Substitutions in a nanobody designed against endoribonuclease YbeY

The target was endoribonuclease YbeY from Polynucleobacter.

Target sequence: MPSQKYLVNTQFASTAIQNKWEPLLANAQLKKWIKAACKLPFEFTLRLVNAKEGLALNQAYRDGDHATNILTFSLNDEDSDLTKDTILADFVFCMPVIEKEAKAQGKEVLHHFIHLLVHGVLHAQGFDHEDPIEAEAMEALEIAILHRLKLENPYI

Starting nanobody, numbered sequentially rather than by an antibody scheme: QVQLQESGGGLVQPGGSLRLSCAASGFTISKFNMYWVRQAPEKGLEWVSTIWMFDGITYYKDSVKGRFTVSRDNAKNTLYLQMNSLKPEDAAQYYCARAGLSGPRGRRRLYRGQGTQVTVSS

Structure prediction before any mutation:
């Protein structure tokens, strides 16, 4: 069988976004980061968008009044007979928001992006942070994953 | 209530064509990212194609690119999958779907219909 059970597709919403970010986001590198957070087979699409599209998505899905850094769309269904071991998801990264957050926190933009990617990949697998115990467990896992990738703890 | 109803499946010879339809109710399809996914016997769920809400751009799994076309008719609130040059490996139960965001409770929810069967045999 082909070794295609770890698939990543990247979409850039504009040529400007593509020119700026594609050189930093080689497919093999994205797979490396994702595999640190997901040991199951996966098919992911990463879409990098501007603030206008980020706002439209957040309004449609959450009634939000601003763009947010990452949105995770899971195609798996825990309540369905279709549940299998392959993790299926789309992630939308609003690059202007991510850049602004990285600057405000004194972080490299790529490191902030990788943290958000790890965060989204955990969500796609069913991890959650809506109560304090789950939030602590998820944050601890994120810290451990980022440490294995030789990245700084994002919660200090 | 979110409801999706797939139709248009059937038996076709290799190289043939089918057009799948998905009637949606309880929501406006143009306001959400819409998906086609499929499941062959004894296999996991497989992503096939997406039509993106913001700009209507489409993207496809590599194995179907150039052969399948997703589209929507917003007036009829209906999603379509045009399948050309069908191969035996395309045989599956096909579902249209609307993904939800990962919720506050960590529960993943896929809104899909009962599916429509596509069979490809000589």

All structures and effects on binding described here were computed, and none was tested experimentally.

Step 1 made the substitution I57S in CDR2, and the variant ranked far better than the starting design. Both side chains only grazed target R47. Elsewhere, binder R112 gained a salt bridge to target D77, binder L45 shifted from target L88 to D77, and some other packing was lost. A small polar residue may suit a site where isoleucine had little to pack against, but the local contacts did not explain so large a gain. This variant became the running best.

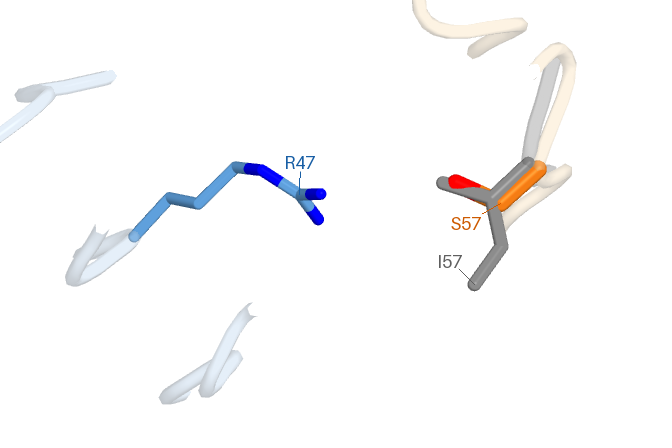
I57S beside target R47, with the old side chain in gray, the new one in orange and the target in blue. Throughout, dashed lines are the polar contacts of just the one model drawn; only those that persist from model to model count as bonds in the text.

Step 2 introduced F54R in CDR2, which was computed to be strongly unfavorable. The phenylalanine had rested against K52, E53 and A56 on a target helix, whereas the arginine variant could not be placed reliably. Despite the nearby glutamate, this patch probably favored a flat nonpolar ring lying across the alanine and the hydrocarbon stems of the charged residues. F54 was kept.

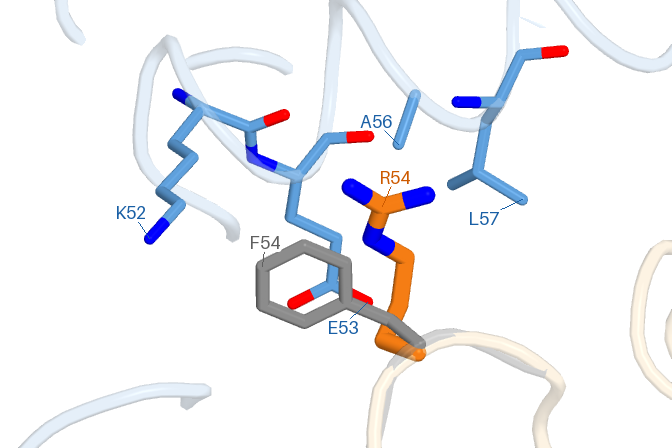
F54R with target K52, E53, A56 and L57.

In step 3, L101K in CDR3 scored far below the running best and was discarded. Leucine had nestled among target R62, L71 and F73, and no dependable complex emerged with lysine. A positive charge would plausibly be costly between hydrophobic side chains and next to an arginine.

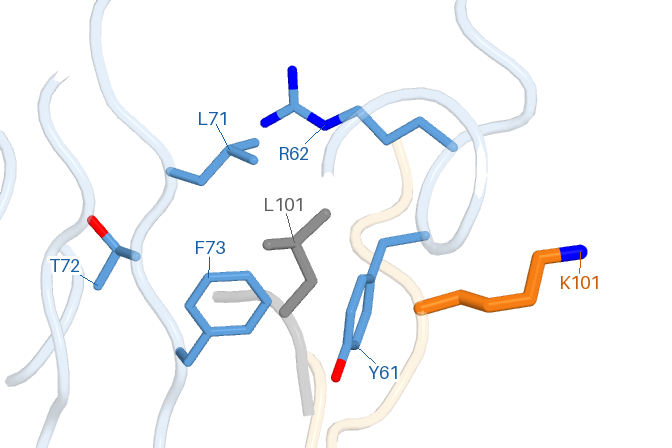
L101K with target Y61, R62, L71, T72 and F73.

With S102Y in CDR3, in step 4, the modelled interface deteriorated. Tyrosine preserved the serine's backbone hydrogen bond to target T72 and its packing against T72 and H123, and it also reached target S74. Further along the loop, binder P104 lost target E130 and binder R108 moved onto target Y61. The bulky ring may have been accommodated only by rearranging CDR3, and serine stayed in place.

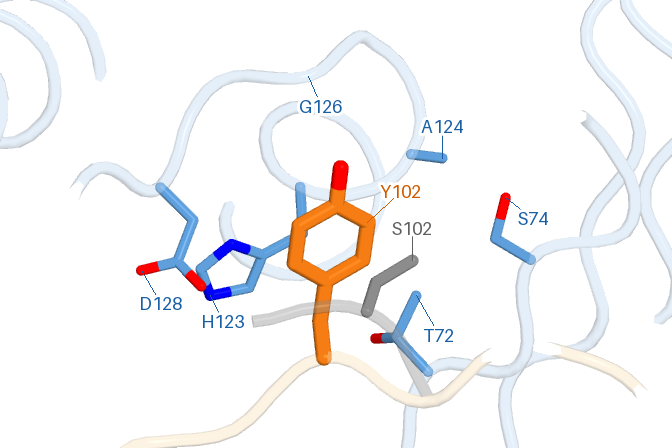
S102Y with target T72, S74, H123, A124, G126 and D128.

Step 5 combined A99G, L101P and S102I in CDR3 and came out far behind in the prediction. In the running best, binder A99 had touched target F73, L101 had met target R62, L71 and F73, and S102 had paired with the backbone of target T72. The variant had no credible binding geometry and was dropped. Glycine loosens a backbone and proline restricts it, so the loop may have changed shape, but the loss could not be assigned to one substitution.

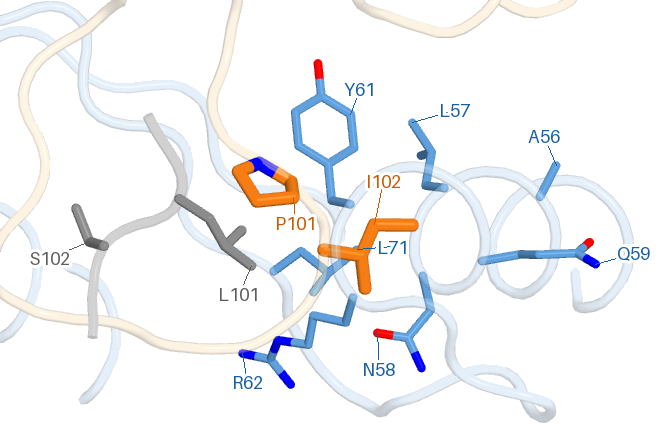
S102I and L101P with target residues including L57, Y61, R62 and L71.

R108K, the CDR3 substitution of step 6, ranked worse than the running best. Arginine had made only marginal contact with target E78, while lysine lay against target Y61 and hydrogen-bonded to its backbone. Binder P104 lost target E130, and binder R105 came against the like-charged target R62. These shifts may have offset the new hydrogen bond, although the contacts gave no clear cause. Arginine was retained.

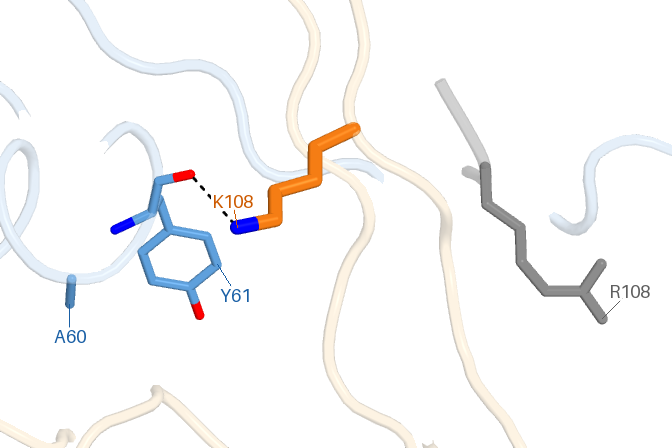
R108K with target A60 and Y61.

Step 7 joined W52M in CDR2 with A99G and L101A in CDR3, a set computed to be highly unfavorable. The tryptophan had hydrogen-bonded to target Q11 and covered target R47 and V92, while binder A99 and L101 had shared target F73. No trustworthy arrangement was found for the variant, which was set aside. All three substitutions shrank side chains, so lost packing was a likely cause, though their separate shares were unknown.

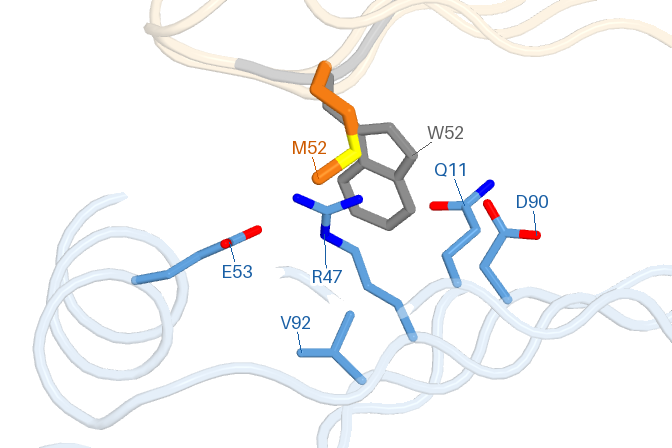
W52M with target Q11, R47, E53, D90 and V92.

Step 8 tested L101N alone, and it ranked far worse. The leucine's contacts with target R62, L71 and F73 gave way to a complex too uncertain to interpret. Asparagine is close to leucine in size and carries no charge, so this result and that for lysine together suggested a preference for nonpolar character. Leucine remained.

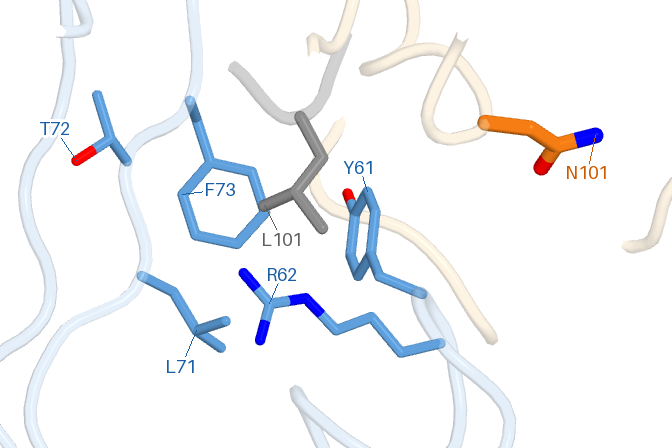
L101N with target Y61, R62, L71, T72 and F73.

In step 9, L110Y near the end of CDR3 made the modelled interface deteriorate sharply. Tyrosine maintained the leucine's contacts with target L75 and D77, added target N76 and formed a hydrogen bond to the L75 backbone. In CDR2, however, binder W52 lost its hydrogen bond to target Q11 and binder D55 lost its salt bridge to target R47. The larger ring may have shifted the whole nanobody, trading distant interactions for local ones. It was not adopted.

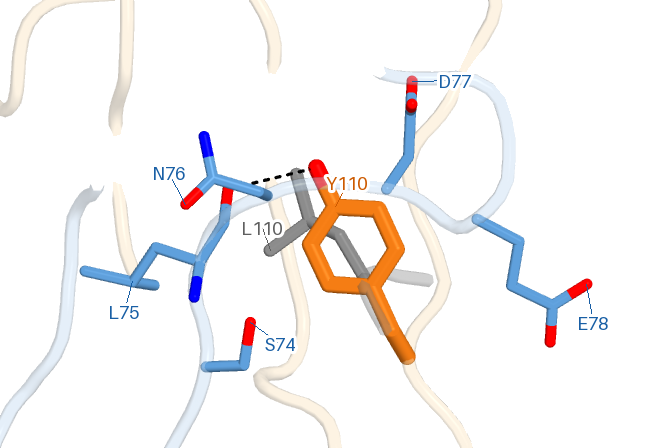
L110Y with target S74, L75, N76, D77 and E78.

Step 10 placed P104K in the middle of CDR3 and scored below the running best. Proline had sat against target E130, whereas lysine merely brushed target R62 and E130 and formed no salt bridge. The loop probably gave up packing and rigidity without a compensating charge pair, and proline was kept.

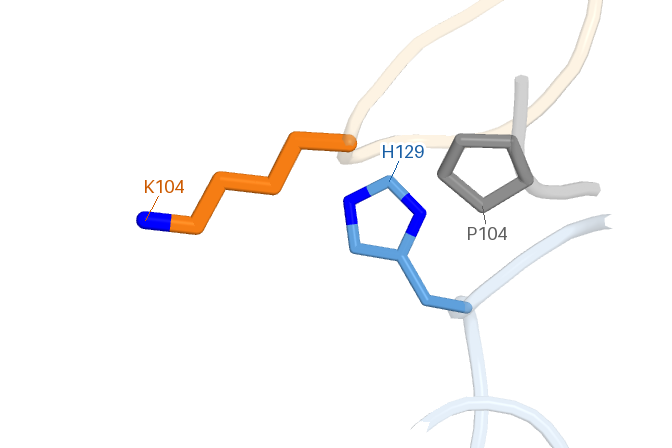
P104K with target H129.

R105H in CDR3, in step 11, came out about level in the prediction. Arginine had packed against target E130 and formed a salt bridge with it, while histidine scarcely reached it. That salt bridge apparently contributed little, or its loss was balanced by new packing elsewhere, such as binder Y95 against target L82. The running best was unchanged.

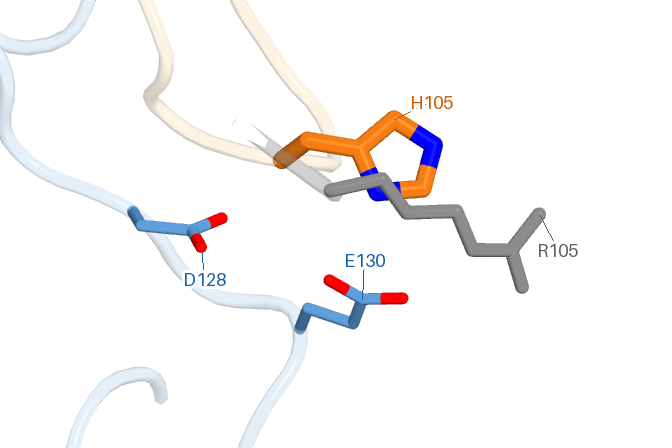
R105H with target D128 and E130.

Step 12 made F54L in CDR2, and the variant scored far below the running best. Leucine still met target E53 and A56 but no longer reached target K52. Taken with the arginine result, this implied that hydrophobicity alone was insufficient and that the helix favored the breadth of an aromatic ring. Phenylalanine again stayed.

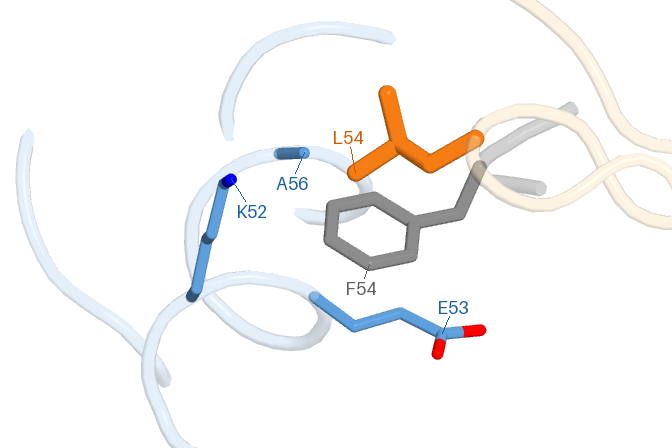
F54L with target K52, E53 and A56.

With S102I alone, in step 13, the modelled interface improved. Isoleucine held the backbone hydrogen bond to target T72 and the packing against T72 and H123, and it added target S74. In the framework, binder Q39 gained target L82 and binder L45 gained target T83 and L88, while both L45 and binder R112 left target D77. Tyrosine at position 102 had touched the same residues as isoleucine, so the benefit probably lay in the fit of a compact, branched side chain. This variant became the running best.

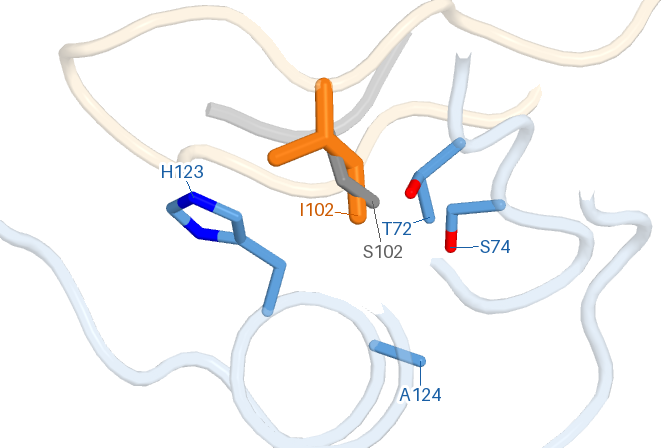
S102I with target T72, S74, H123 and A124.

Step 14 introduced W52N in CDR2 and came out far behind in the prediction. The indole ring had lain across R47 and V92 on the target's strands, and with asparagine the model settled on no reliable complex. A short amide presumably could not replace a broad surface suited to both an arginine and a valine. Tryptophan was retained.

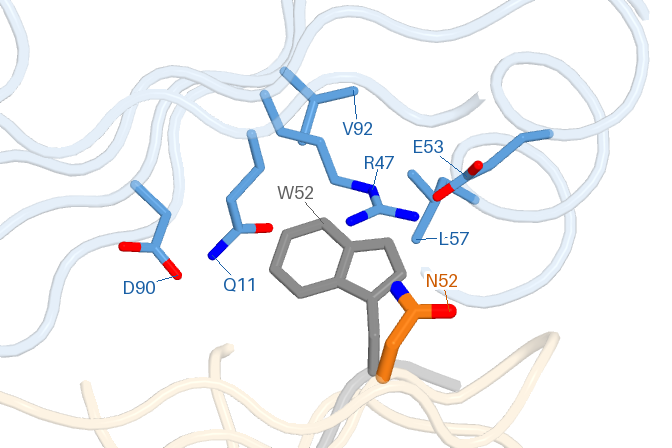
W52N with target Q11, R47, E53, L57, D90 and V92.

G100K in CDR3, in step 15, was computed to be strongly unfavorable. Lysine preserved the glycine's backbone hydrogen bond to target S74 and added a salt bridge to target E78, while framework contacts with target L82 and T83 disappeared. These changes did not account for the size of the decline. The loop may have needed a backbone conformation or close approach that glycine allows most easily, and glycine was kept.

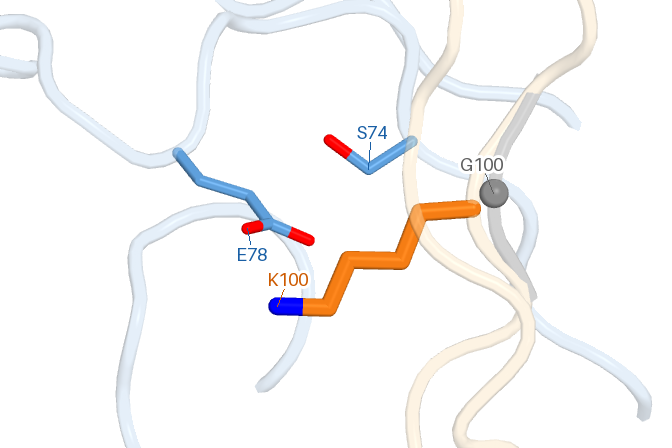
G100K with target S74 and E78.

Step 16 combined Y35H in CDR1, Y59Q in CDR2 and R108L in CDR3, and the variant scored above the running best. Histidine stayed against target L75 but lacked the tyrosine's packing and hydrogen bond with target D90. Glutamine stayed against target Q11 but lost the hydrogen bond to target R47. Binder R108, which by then formed a salt bridge with target E78 and touched target S74, N76 and A124 to G126, gave way to a leucine resting on target Y61. Meanwhile, binder W52 gained target T45 and D90, and binder S57 hydrogen-bonded to target R47. The smaller residues may have let CDR2 settle closer, but no single substitution could be credited. All three were carried forward.

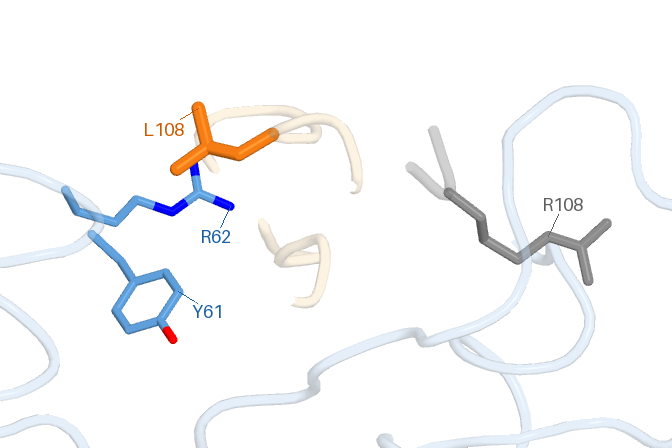
R108L with target Y61 and R62.

Step 17 made F32Y and the reversion H35Y in CDR1 together with L101N in CDR3, and ranked worse than the running best. Binder position 32 still contacted target A60 and Y61, and the restored Y35 regained its hydrogen bond to target D90. Asparagine kept target Y61, R62 and F73 and added hydrogen bonds to R62 and the backbone of target T72, but it lost target L71. This was consistent with a preference for leucine, although the decline was milder than in step 8 and the three effects could not be separated. The set was not adopted.

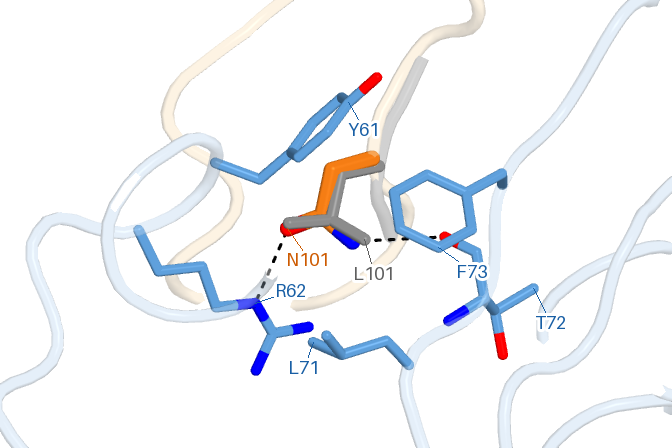
L101N with target Y61, R62, L71, T72 and F73.

The best design overall came from step 16. It carried Y35H, I57S, Y59Q, S102I and R108L, ranked far better than the start, and had a confidently predicted interface.

Final sequence: QVQLQESGGGLVQPGGSLRLSCAASGFTISKFNMHWVRQAPEKGLEWVSTIWMFDGSTQYKDSVKGRFTVSRDNAKNTLYLQMNSLKPEDAAQYYCARAGLIGPRGRLRLYRGQGTQVTVSS

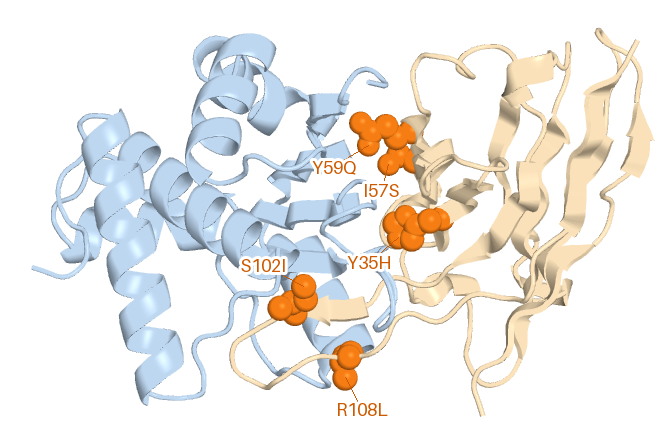
The whole final complex, with the target in pale blue, the binder in pale orange and the side chains that differ from the start as orange spheres.

Overall, the predictions favored a binder that engaged this target through well-fitted aromatic and nonpolar side chains in CDR2 and CDR3. In CDR2, they favored tryptophan at 52 over target R47 and V92, phenylalanine at 54 along target K52, E53 and A56, and a small polar serine at 57 near target R47. In CDR3, they favored glycine at 100, leucine at 101 against target L71 and F73, and isoleucine at 102 beside target H123, with the loop's backbone hydrogen-bonded to target T72 and S74. Proline at 104 and leucine at 110 were preferred to the alternatives tried. Binder H35, Q59 and L108 were supported only as a group, and position 105 accepted either arginine or histidine.

The predictions disfavored removing the aromatic rings at binder positions 52 and 54, placing polar or charged residues at 101, introducing tyrosine at 102 or 110, and introducing lysine at 100, 104 or 108. An added hydrogen bond or salt bridge was a poor guide by itself, since several variants gained one and still ranked worse.